Interviewer: The target is a bacterial DUF3820 family protein: MQENGLNPQLLKDLVKMQMPFGKYKGRILCDLPVSYLEWFDAKGYPDGKLGMLLQTMHVIKINGLEDLLKPLKR
The starting nanobody, numbered sequentially along its chain, is: EVQLVESGGGLVQPGGSLRLSCAASDYLSSGSTMGWYRQAPGKGREFVAAINWGGNTDYADSVKGRFTISRDNSKNTVYLQMNSLRAEDTAVYYCAALDVSPGVGTYWGQGTQVTVSS

The two are predicted to dock like this:
């Protein structure tokens, strides 16, 4: 297999990076309410890395797997 | 398309031990985290334990000191060693995984029954 850790930082960013604007400015991305992420999903995510992270977090929350991020919070 | 297949469940007496295994049908990336959830009759699904690729772990308070999660990345397999089992550990145990291989992958196993009864 040629898996070499493609973007392992992505999940770490979810538990460390803060929302840079809006109603939840300063909130860690993984702690954003699902309803806020659903609003972005309906209206469109921001361009670039932030949008990718928000979309990823939305998928994680709707599939019930957000607790699997806990080991990365260290 | 990754599938997770659990094994190792069964009937055990209180104080006993079981080891659960969960094999992924294809490789998970070094950005992946695997773990276990459980669901007892009449209750919601609850988190048990998780392990990332690098071996960092987290446990629910109710199982700390009794359960140990480990992972063999070369076999795409996660294990749950369950010691000092109690009746309240009776549940269906589900394997789960997150991966970030061009986009997020979320996976659930079908579950394996663990019954702790005398």
């Amino acid at each position: 297999m040629q898996e070499n850790g493609l973007n392992p930082q992505l999940l770490k960013d979810l538990v460390k990076m803060q929302m840079p604007f809006g109603k939840y400015k300063g909130r860690i991305l993984c702690d954003l309410p699902v309803s806020y992420l659903e609003w972005f999903d309906a209206k469109g995510y921001p361009d670039g890395k932030l949008g990718m992270l928000l979309q990823t977090m939305h998928v994680i929350k709707i599939n019930g797997l957000e607790d699997l991020l806990k080991p990365l919070k260290r | 398309e990754v599938q997770l297949v659990e094994s190792g469940g069964g009937l055990v007496q209180p104080g006993g031990s079981l080891r659960l295994s969960c094999a992924a049908s294809d490789y998970l990336s070094s950005g992946s985290t695997m773990g276990w959830y459980r669901q007892a009759p009449g209750k919601g699904r609850e988190f048990v334990a998780a392990i990332n690729w690098g071996g960092n772990t987290d446990y629910a308070d109710s199982v700390k000191g009794r359960f140990t999660i480990s992972r063999d990345n070369s076999k795409n397999t996660v294990y749950l060693q369950m010691n000092s089992l109690r009746a309240e550990d009776t549940a269906v145990y589900y394997c789960a995984a997150l991966d970030v291989s061009p986009g997020v992958g979320t996976y659930w196993g079908q579950g394996t029954q663990v019954t702790v009864s005398s």
Where do they meet?

Designer: On a mostly helical target surface, with hydrophobic L11, I60, L65, L68 and L72 alongside polar N63, D67 and K70. The binder uses all three CDR loops plus framework Y37, F47 and W108. Every structure and outcome here is a model's prediction, and real binding may differ. Each variant is compared with the best design so far, the template.

Interviewer: Binder T106, in CDR3, hydrogen-bonds to target N63 and touches L65. Would T106A bind better or worse?

Designer: Better, by prediction, so it becomes the template. Alanine keeps only a contact with N63, and binder L98 loses target L69, but binder Y37 gains a hydrogen bond to D67. The smaller side chain may let the surfaces settle differently.

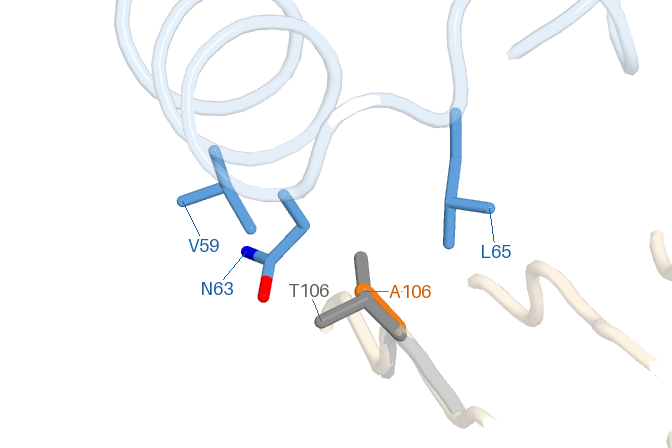
T106A with target V59, N63 and L65; close-ups show old side chains gray, new ones orange and target residues blue. The close-ups each come from a single predicted structure, whose polar contacts are dashed; the text follows the consensus of the predictions, so the two can differ.

Interviewer: Binder G35 and I51 graze target L68 and P71, N52 meets L72, and V104 meets T56 and V59. Does G35T/I51Q/N52W/V104I hold more firmly?

Designer: No, far less firmly in the model, with no reliable pose. Added bulk may crowd the interface, but no single mutation can be blamed.

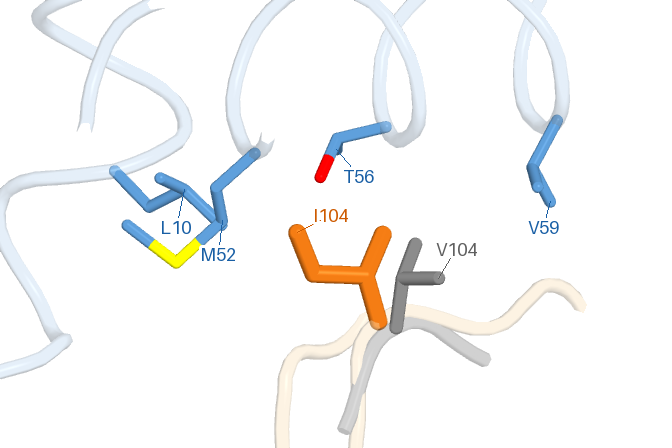
V104I overlaid on the template's pose, with target L10, M52, T56 and V59.

Interviewer: In CDR1, G31 skims target P8 and L11, T33 contacts L68, and M34 brushes it. CDR3's V100 meets L10 and L11. Does G31S/T33I/M34L/V100L lose affinity?

Designer: No, predicted affinity is preserved, and the template stays. I33 reaches L11, L68, L69 and L72, while L100 loses L10 and Y37 loses its hydrogen bond. Gains and losses may cancel.

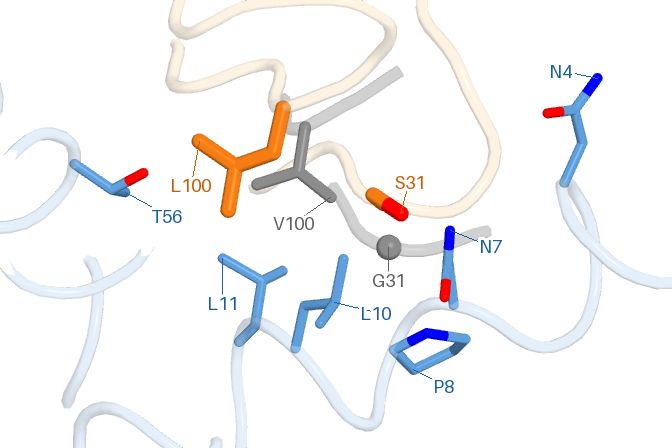
V100L and G31S near target N7, P8, L10 and L11.

Interviewer: CDR2's I51 only grazes target P71. Is I51M better or worse?

Designer: It is predicted to bind worse. Methionine grazes P71 too, and binder V100 loses L10. Isoleucine may support the loop's shape, though the contacts explain little.

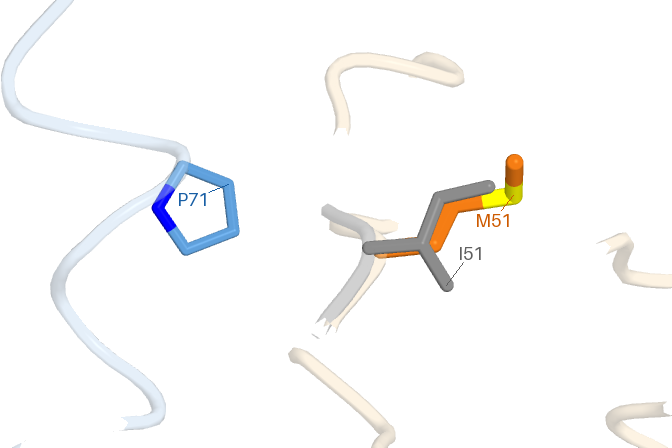
I51M beside target P71.

Interviewer: Binder Y27 has no stable contact, G35 and Y107 skim target L68 and L65, and N52 meets L72. Does Y27W/G35A/N52H/Y107F tighten the hold?

Designer: No, the modelled hold is far weaker, and the pose shifts. H52 leaves L72 and just brushes L11, binder Y37 and A50 lose L68, and F47 loses K70. Which mutation moves the binder is unclear.

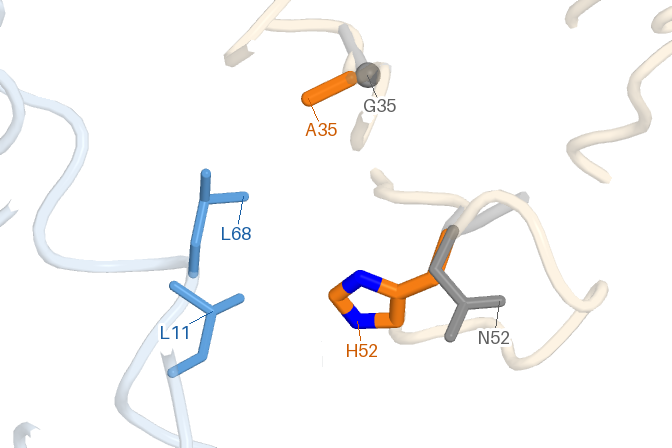
N52H and G35A with target L11 and L68, the old binder overlaid on the new pose.

Interviewer: CDR2's D58 lies against target K70 and P71 and forms a salt bridge with R74. Does D58S cost affinity?

Designer: No, computed affinity is about the same, so the template stays. Serine keeps K70 and P71, while the salt bridge and Y37's hydrogen bond go. The charge seems dispensable.

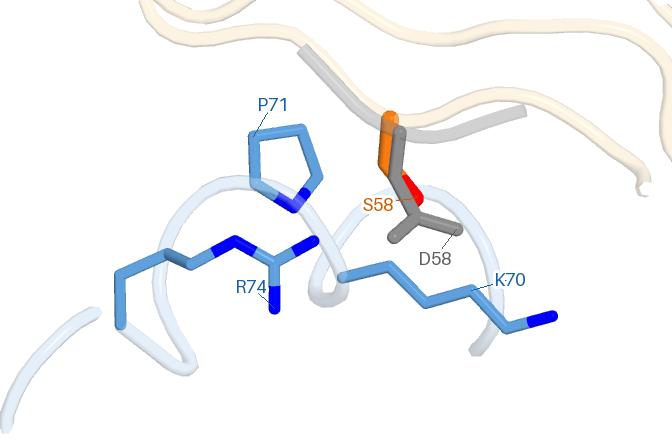
D58S with target K70, P71 and R74.

Interviewer: Binder S29 and S101 lack steady contacts, I51 skims target P71, and CDR3's L98 sits against I60, L65 and L68. How would S29D/I51L/L98F/S101M fare?

Designer: Far worse, by prediction, without a trustworthy pose. A rigid ring may not fit leucine's space, but the other mutations could be responsible.

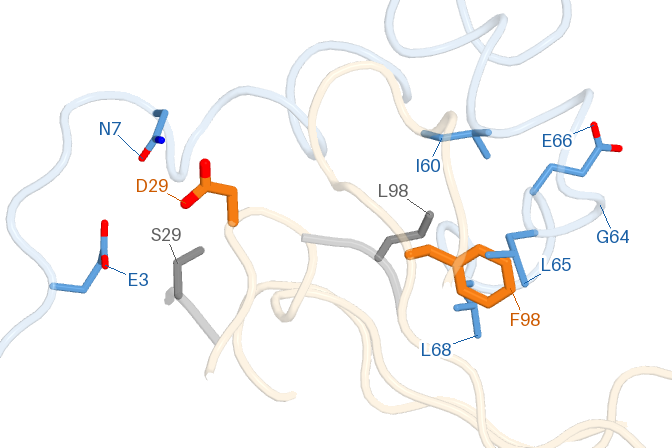
L98F and S29D overlaid on the template's pose, with target N7, I60, L65 and L68.

Interviewer: Take G35E/I51G/N52R/A97V. Binder G35 brushes target L68, I51 brushes P71, N52 meets L72, and A97 skims L65 and L68. Is the hold firmer?

Designer: No, it is expected to be far weaker, and no dependable pose emerges. Long charged side chains beside leucines are a plausible cause, as is losing I51.

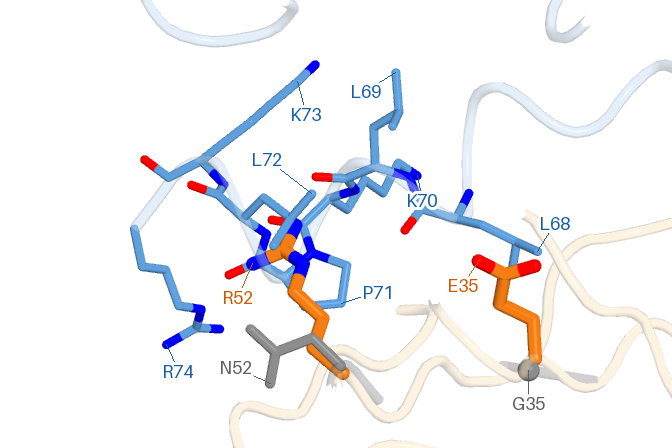
N52R and G35E overlaid on the template's pose, with target L68, P71 and L72.

Interviewer: Binder T33 contacts target L68. Does T33I alone lose affinity?

Designer: No, it gains predicted affinity and becomes the template. Isoleucine spans L11, L68, L69 and L72, although binder Y37 lets go of D67. Replacing a hydroxyl with more hydrocarbon likely suits this leucine cluster. Its earlier companion mutations apparently masked the benefit.

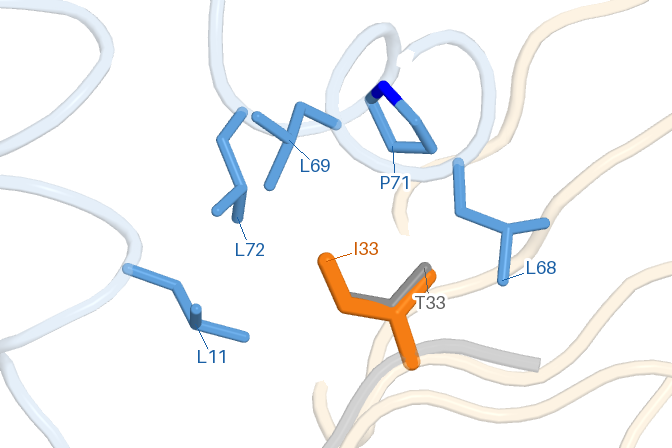
T33I among target L11, L68, L69 and L72.

Interviewer: CDR3's A97 lightly touches target L65 and L68. Is A97V better or worse?

Designer: Neither; predicted binding is about the same, and alanine stays. Valine's contact is just as faint, so its extra bulk probably points away from the target.

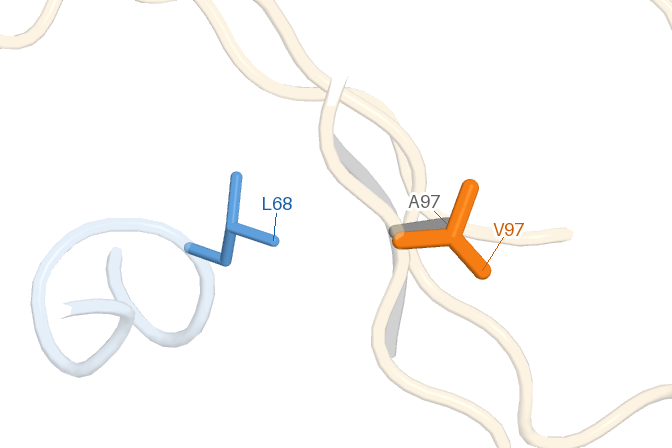
A97V near target L68.

Interviewer: Binder M34 skims target L68, N52 meets L72, S101 has no stable contact, and P102 grazes L6. Does M34L/N52D/S101G/P102W bind more firmly?

Designer: Yes, in the model, and all four enter the template. D52 touches P71 and L72, binder W53 gains P8 and L11, and Y37 regains D67, while I33 loses L69 and V100 loses L10. L34 and G101 only graze the target, and W102 has no steady contact. The loops may be reseating, but no mutation can be credited alone.

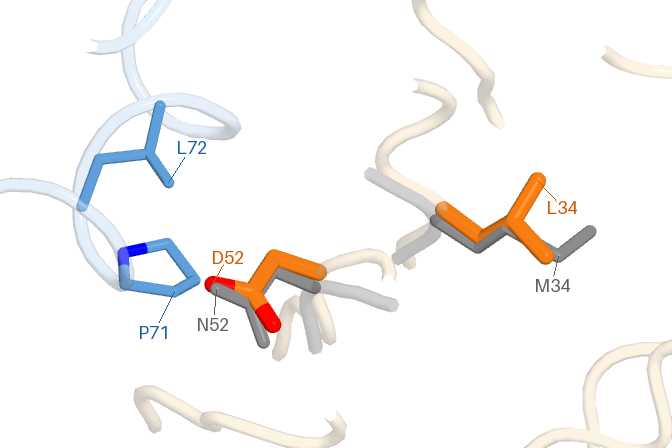
N52D and M34L with target P71 and L72.

Interviewer: Binder S30 brushes target P8, A96 and A97 brush L65 and L68, and G103 brushes L6. Does S30R/A96S/A97G/G103A lose affinity?

Designer: No, predicted affinity holds, and the template is unchanged. All four positions stay peripheral. Binder G101 gains a backbone hydrogen bond with target L6 and I33 regains L69, but Y37 loses D67, D52 loses P71 and W53 loses P8. It looks like an even trade.

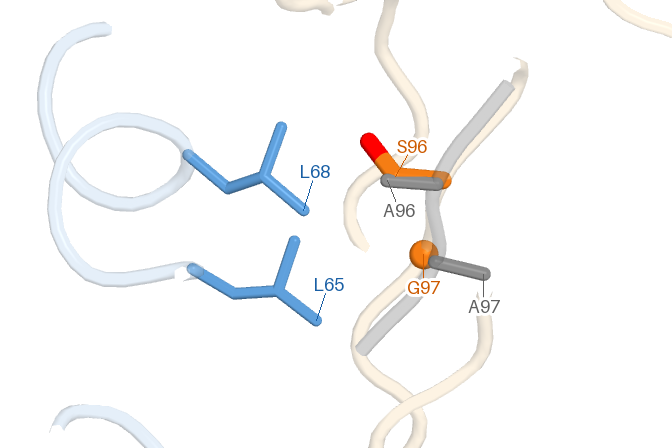
A96S and A97G near target L65 and L68.

Interviewer: Binder I33 contacts target L11, L68 and L72. Would I33G be better or worse?

Designer: Worse, the model predicts. Glycine merely skims L68, and binder W53 loses K12. Y37's hydrogen bond to D67 returns, but apparently cannot make up for the lost hydrophobic packing.

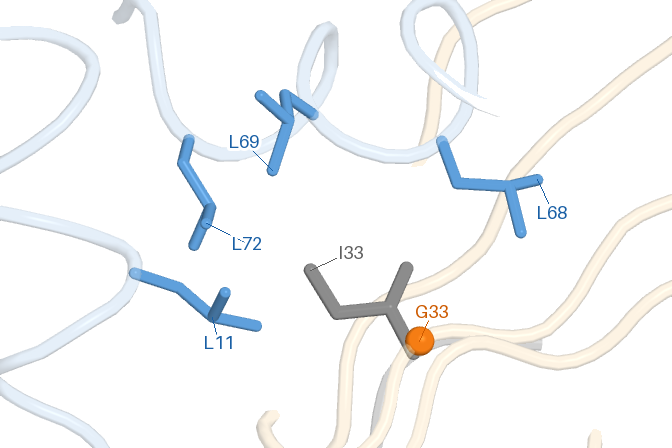
I33G with target L11, L68, L69 and L72.

Interviewer: Binder S29 has no steady partner, T57 grazes target P71, L98 meets I60, L65 and L68, and A106 touches N63. Does S29K/T57G/L98T/A106Y hold more firmly?

Designer: No, far less firmly by prediction. Y106 hydrogen-bonds to N63 and reaches V59 and L65, K29 finds L6, and D58 bridges to R74. But T98 loses L65, and D52 loses P71 and L72. The new contacts may not repay weaker central packing, though no mutation is isolated.

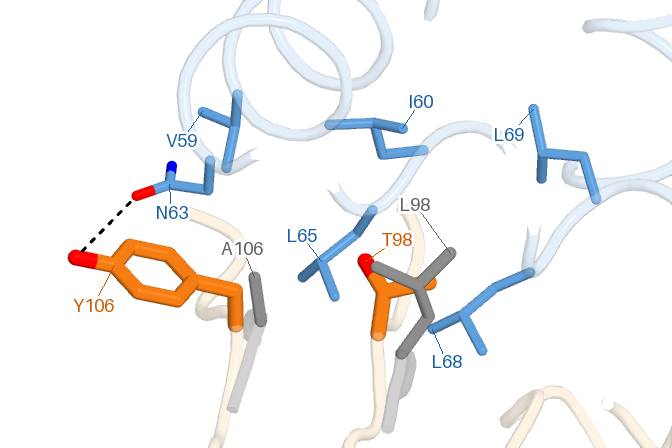
L98T and A106Y with target V59, I60, N63, L65 and L68.

Interviewer: CDR3's V104 rests on target T56 and V59. Does V104F give up affinity?

Designer: No, modelled affinity is about the same, and valine stays. The ring adds L11 and I60, and binder L98 gains L69, while Y37 loses D67. There seems to be room here, but no reward for filling it.

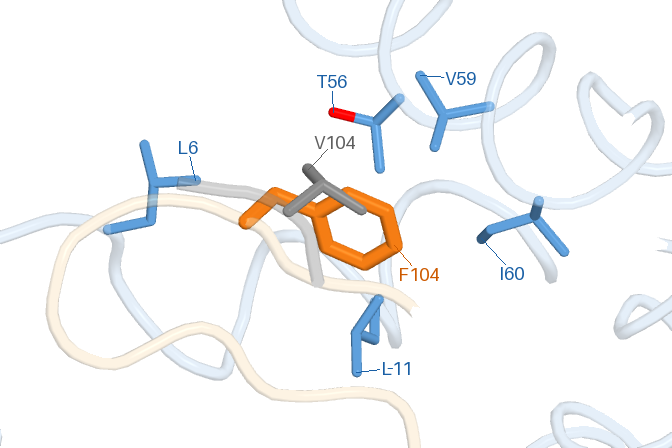
V104F with target L11, T56, V59 and I60.

Interviewer: Binder D58 contacts target K70 and P71. Is D58L better or worse?

Designer: Worse, by prediction. Leucine keeps both contacts, but binder D52 loses P71 and V104 loses V59. A bulky hydrophobic group at this charged edge may nudge the binder aside.

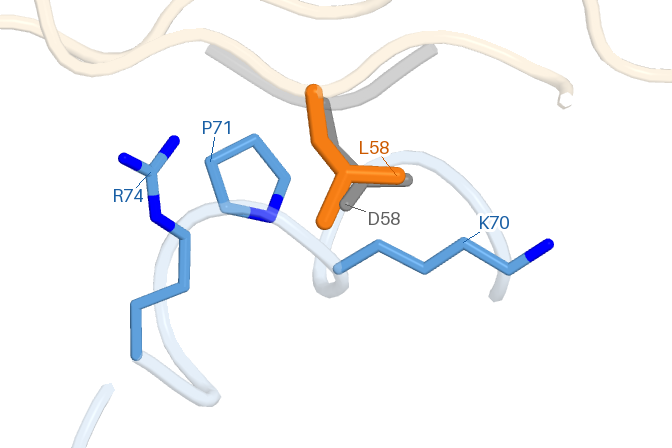
D58L with target K70, P71 and R74.

Interviewer: With that aspartate still against K70 and P71, does D58A bind more firmly?

Designer: No, just as firmly in the model, so D58 stays. Alanine keeps both contacts. Together with serine and leucine, this suggests that compactness matters more than charge.

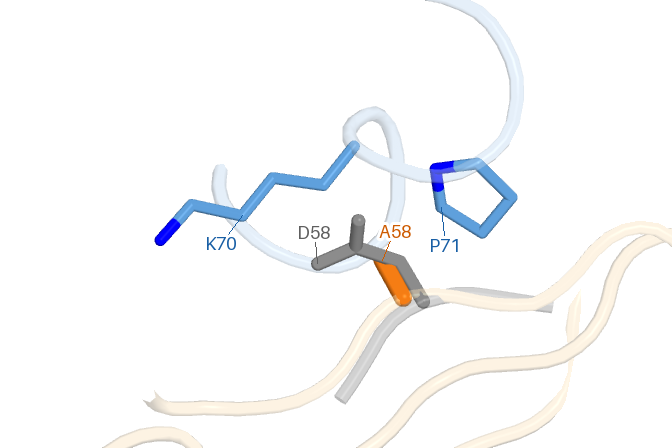
D58A beside target K70 and P71.

Interviewer: Binder I33 meets target L11, L68 and L72, L98 meets I60, L65 and L68, and L34 and G103 skim L68 and L6. Does I33V/L34F/L98Y/G103A lose affinity?

Designer: Yes, predicted affinity is lost. V33 keeps only L68, Y98 keeps only I60, F34 still just skims L68, and A103 has no steady contact. Thinner coverage of the leucines is the likely cause, though the mutations can't be separated.

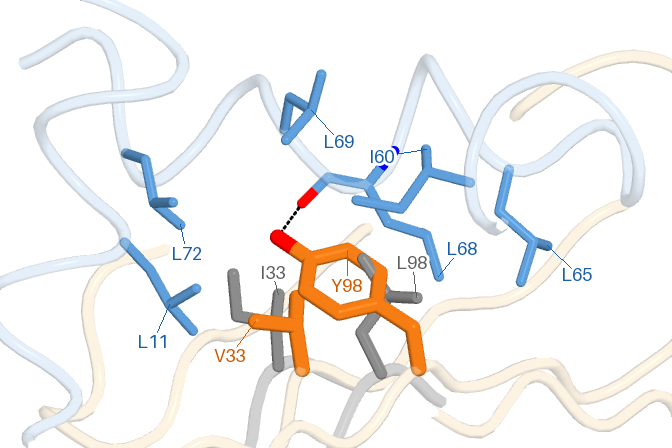
L98Y and I33V with target L11, I60, L65, L68 and L72.

Interviewer: Which design is best overall?

Designer: The one carrying T33I/M34L/N52D/S101G/P102W/T106A, predicted to bind far better than the start, with a confidently modelled interface: EVQLVESGGGLVQPGGSLRLSCAASDYLSSGSILGWYRQAPGKGREFVAAIDWGGNTDYADSVKGRFTISRDNSKNTVYLQMNSLRAEDTAVYYCAALDVGWGVGAYWGQGTQVTVSS

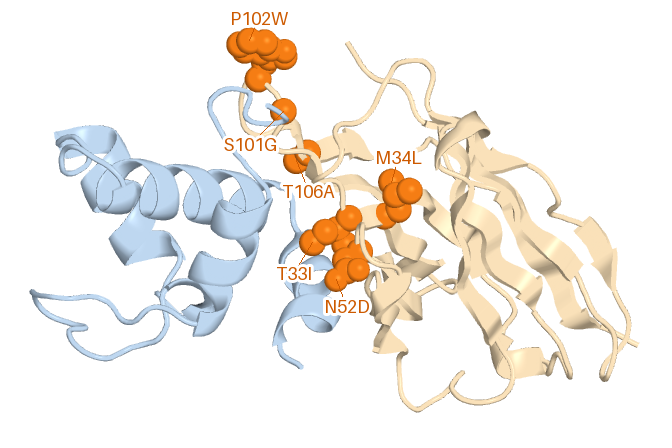
The final complex, with the target pale blue, the binder pale orange and side chains that differ from the start as orange spheres.

Interviewer: What does this target want from a binder?

Designer: The predictions favor hydrophobic coverage of its leucines. At binder position 33, isoleucine covers target L11, L68 and L72 and outperforms threonine and glycine. Binder L98 covers I60, L65 and L68, and every variant replacing it fares worse, though always with other mutations. Aromatic side chains surround these: W53 on target P8, L11, K12 and L72, Y37 on L65, D67 and L68, F47 on D67 and K70, and W108 on L65 and the backbone of N63.

Small residues are favored nearby: alanine at binder 106, and aspartate, serine or alanine at 58. Position 104 accepts valine or phenylalanine, and neither the R74 salt bridge nor the D67 hydrogen bond appears essential. The predictions argue against glycine at 33, leucine at 58 and methionine at 51. They also caution against replacing G35 or enlarging residue 52, although those mutations only appear together.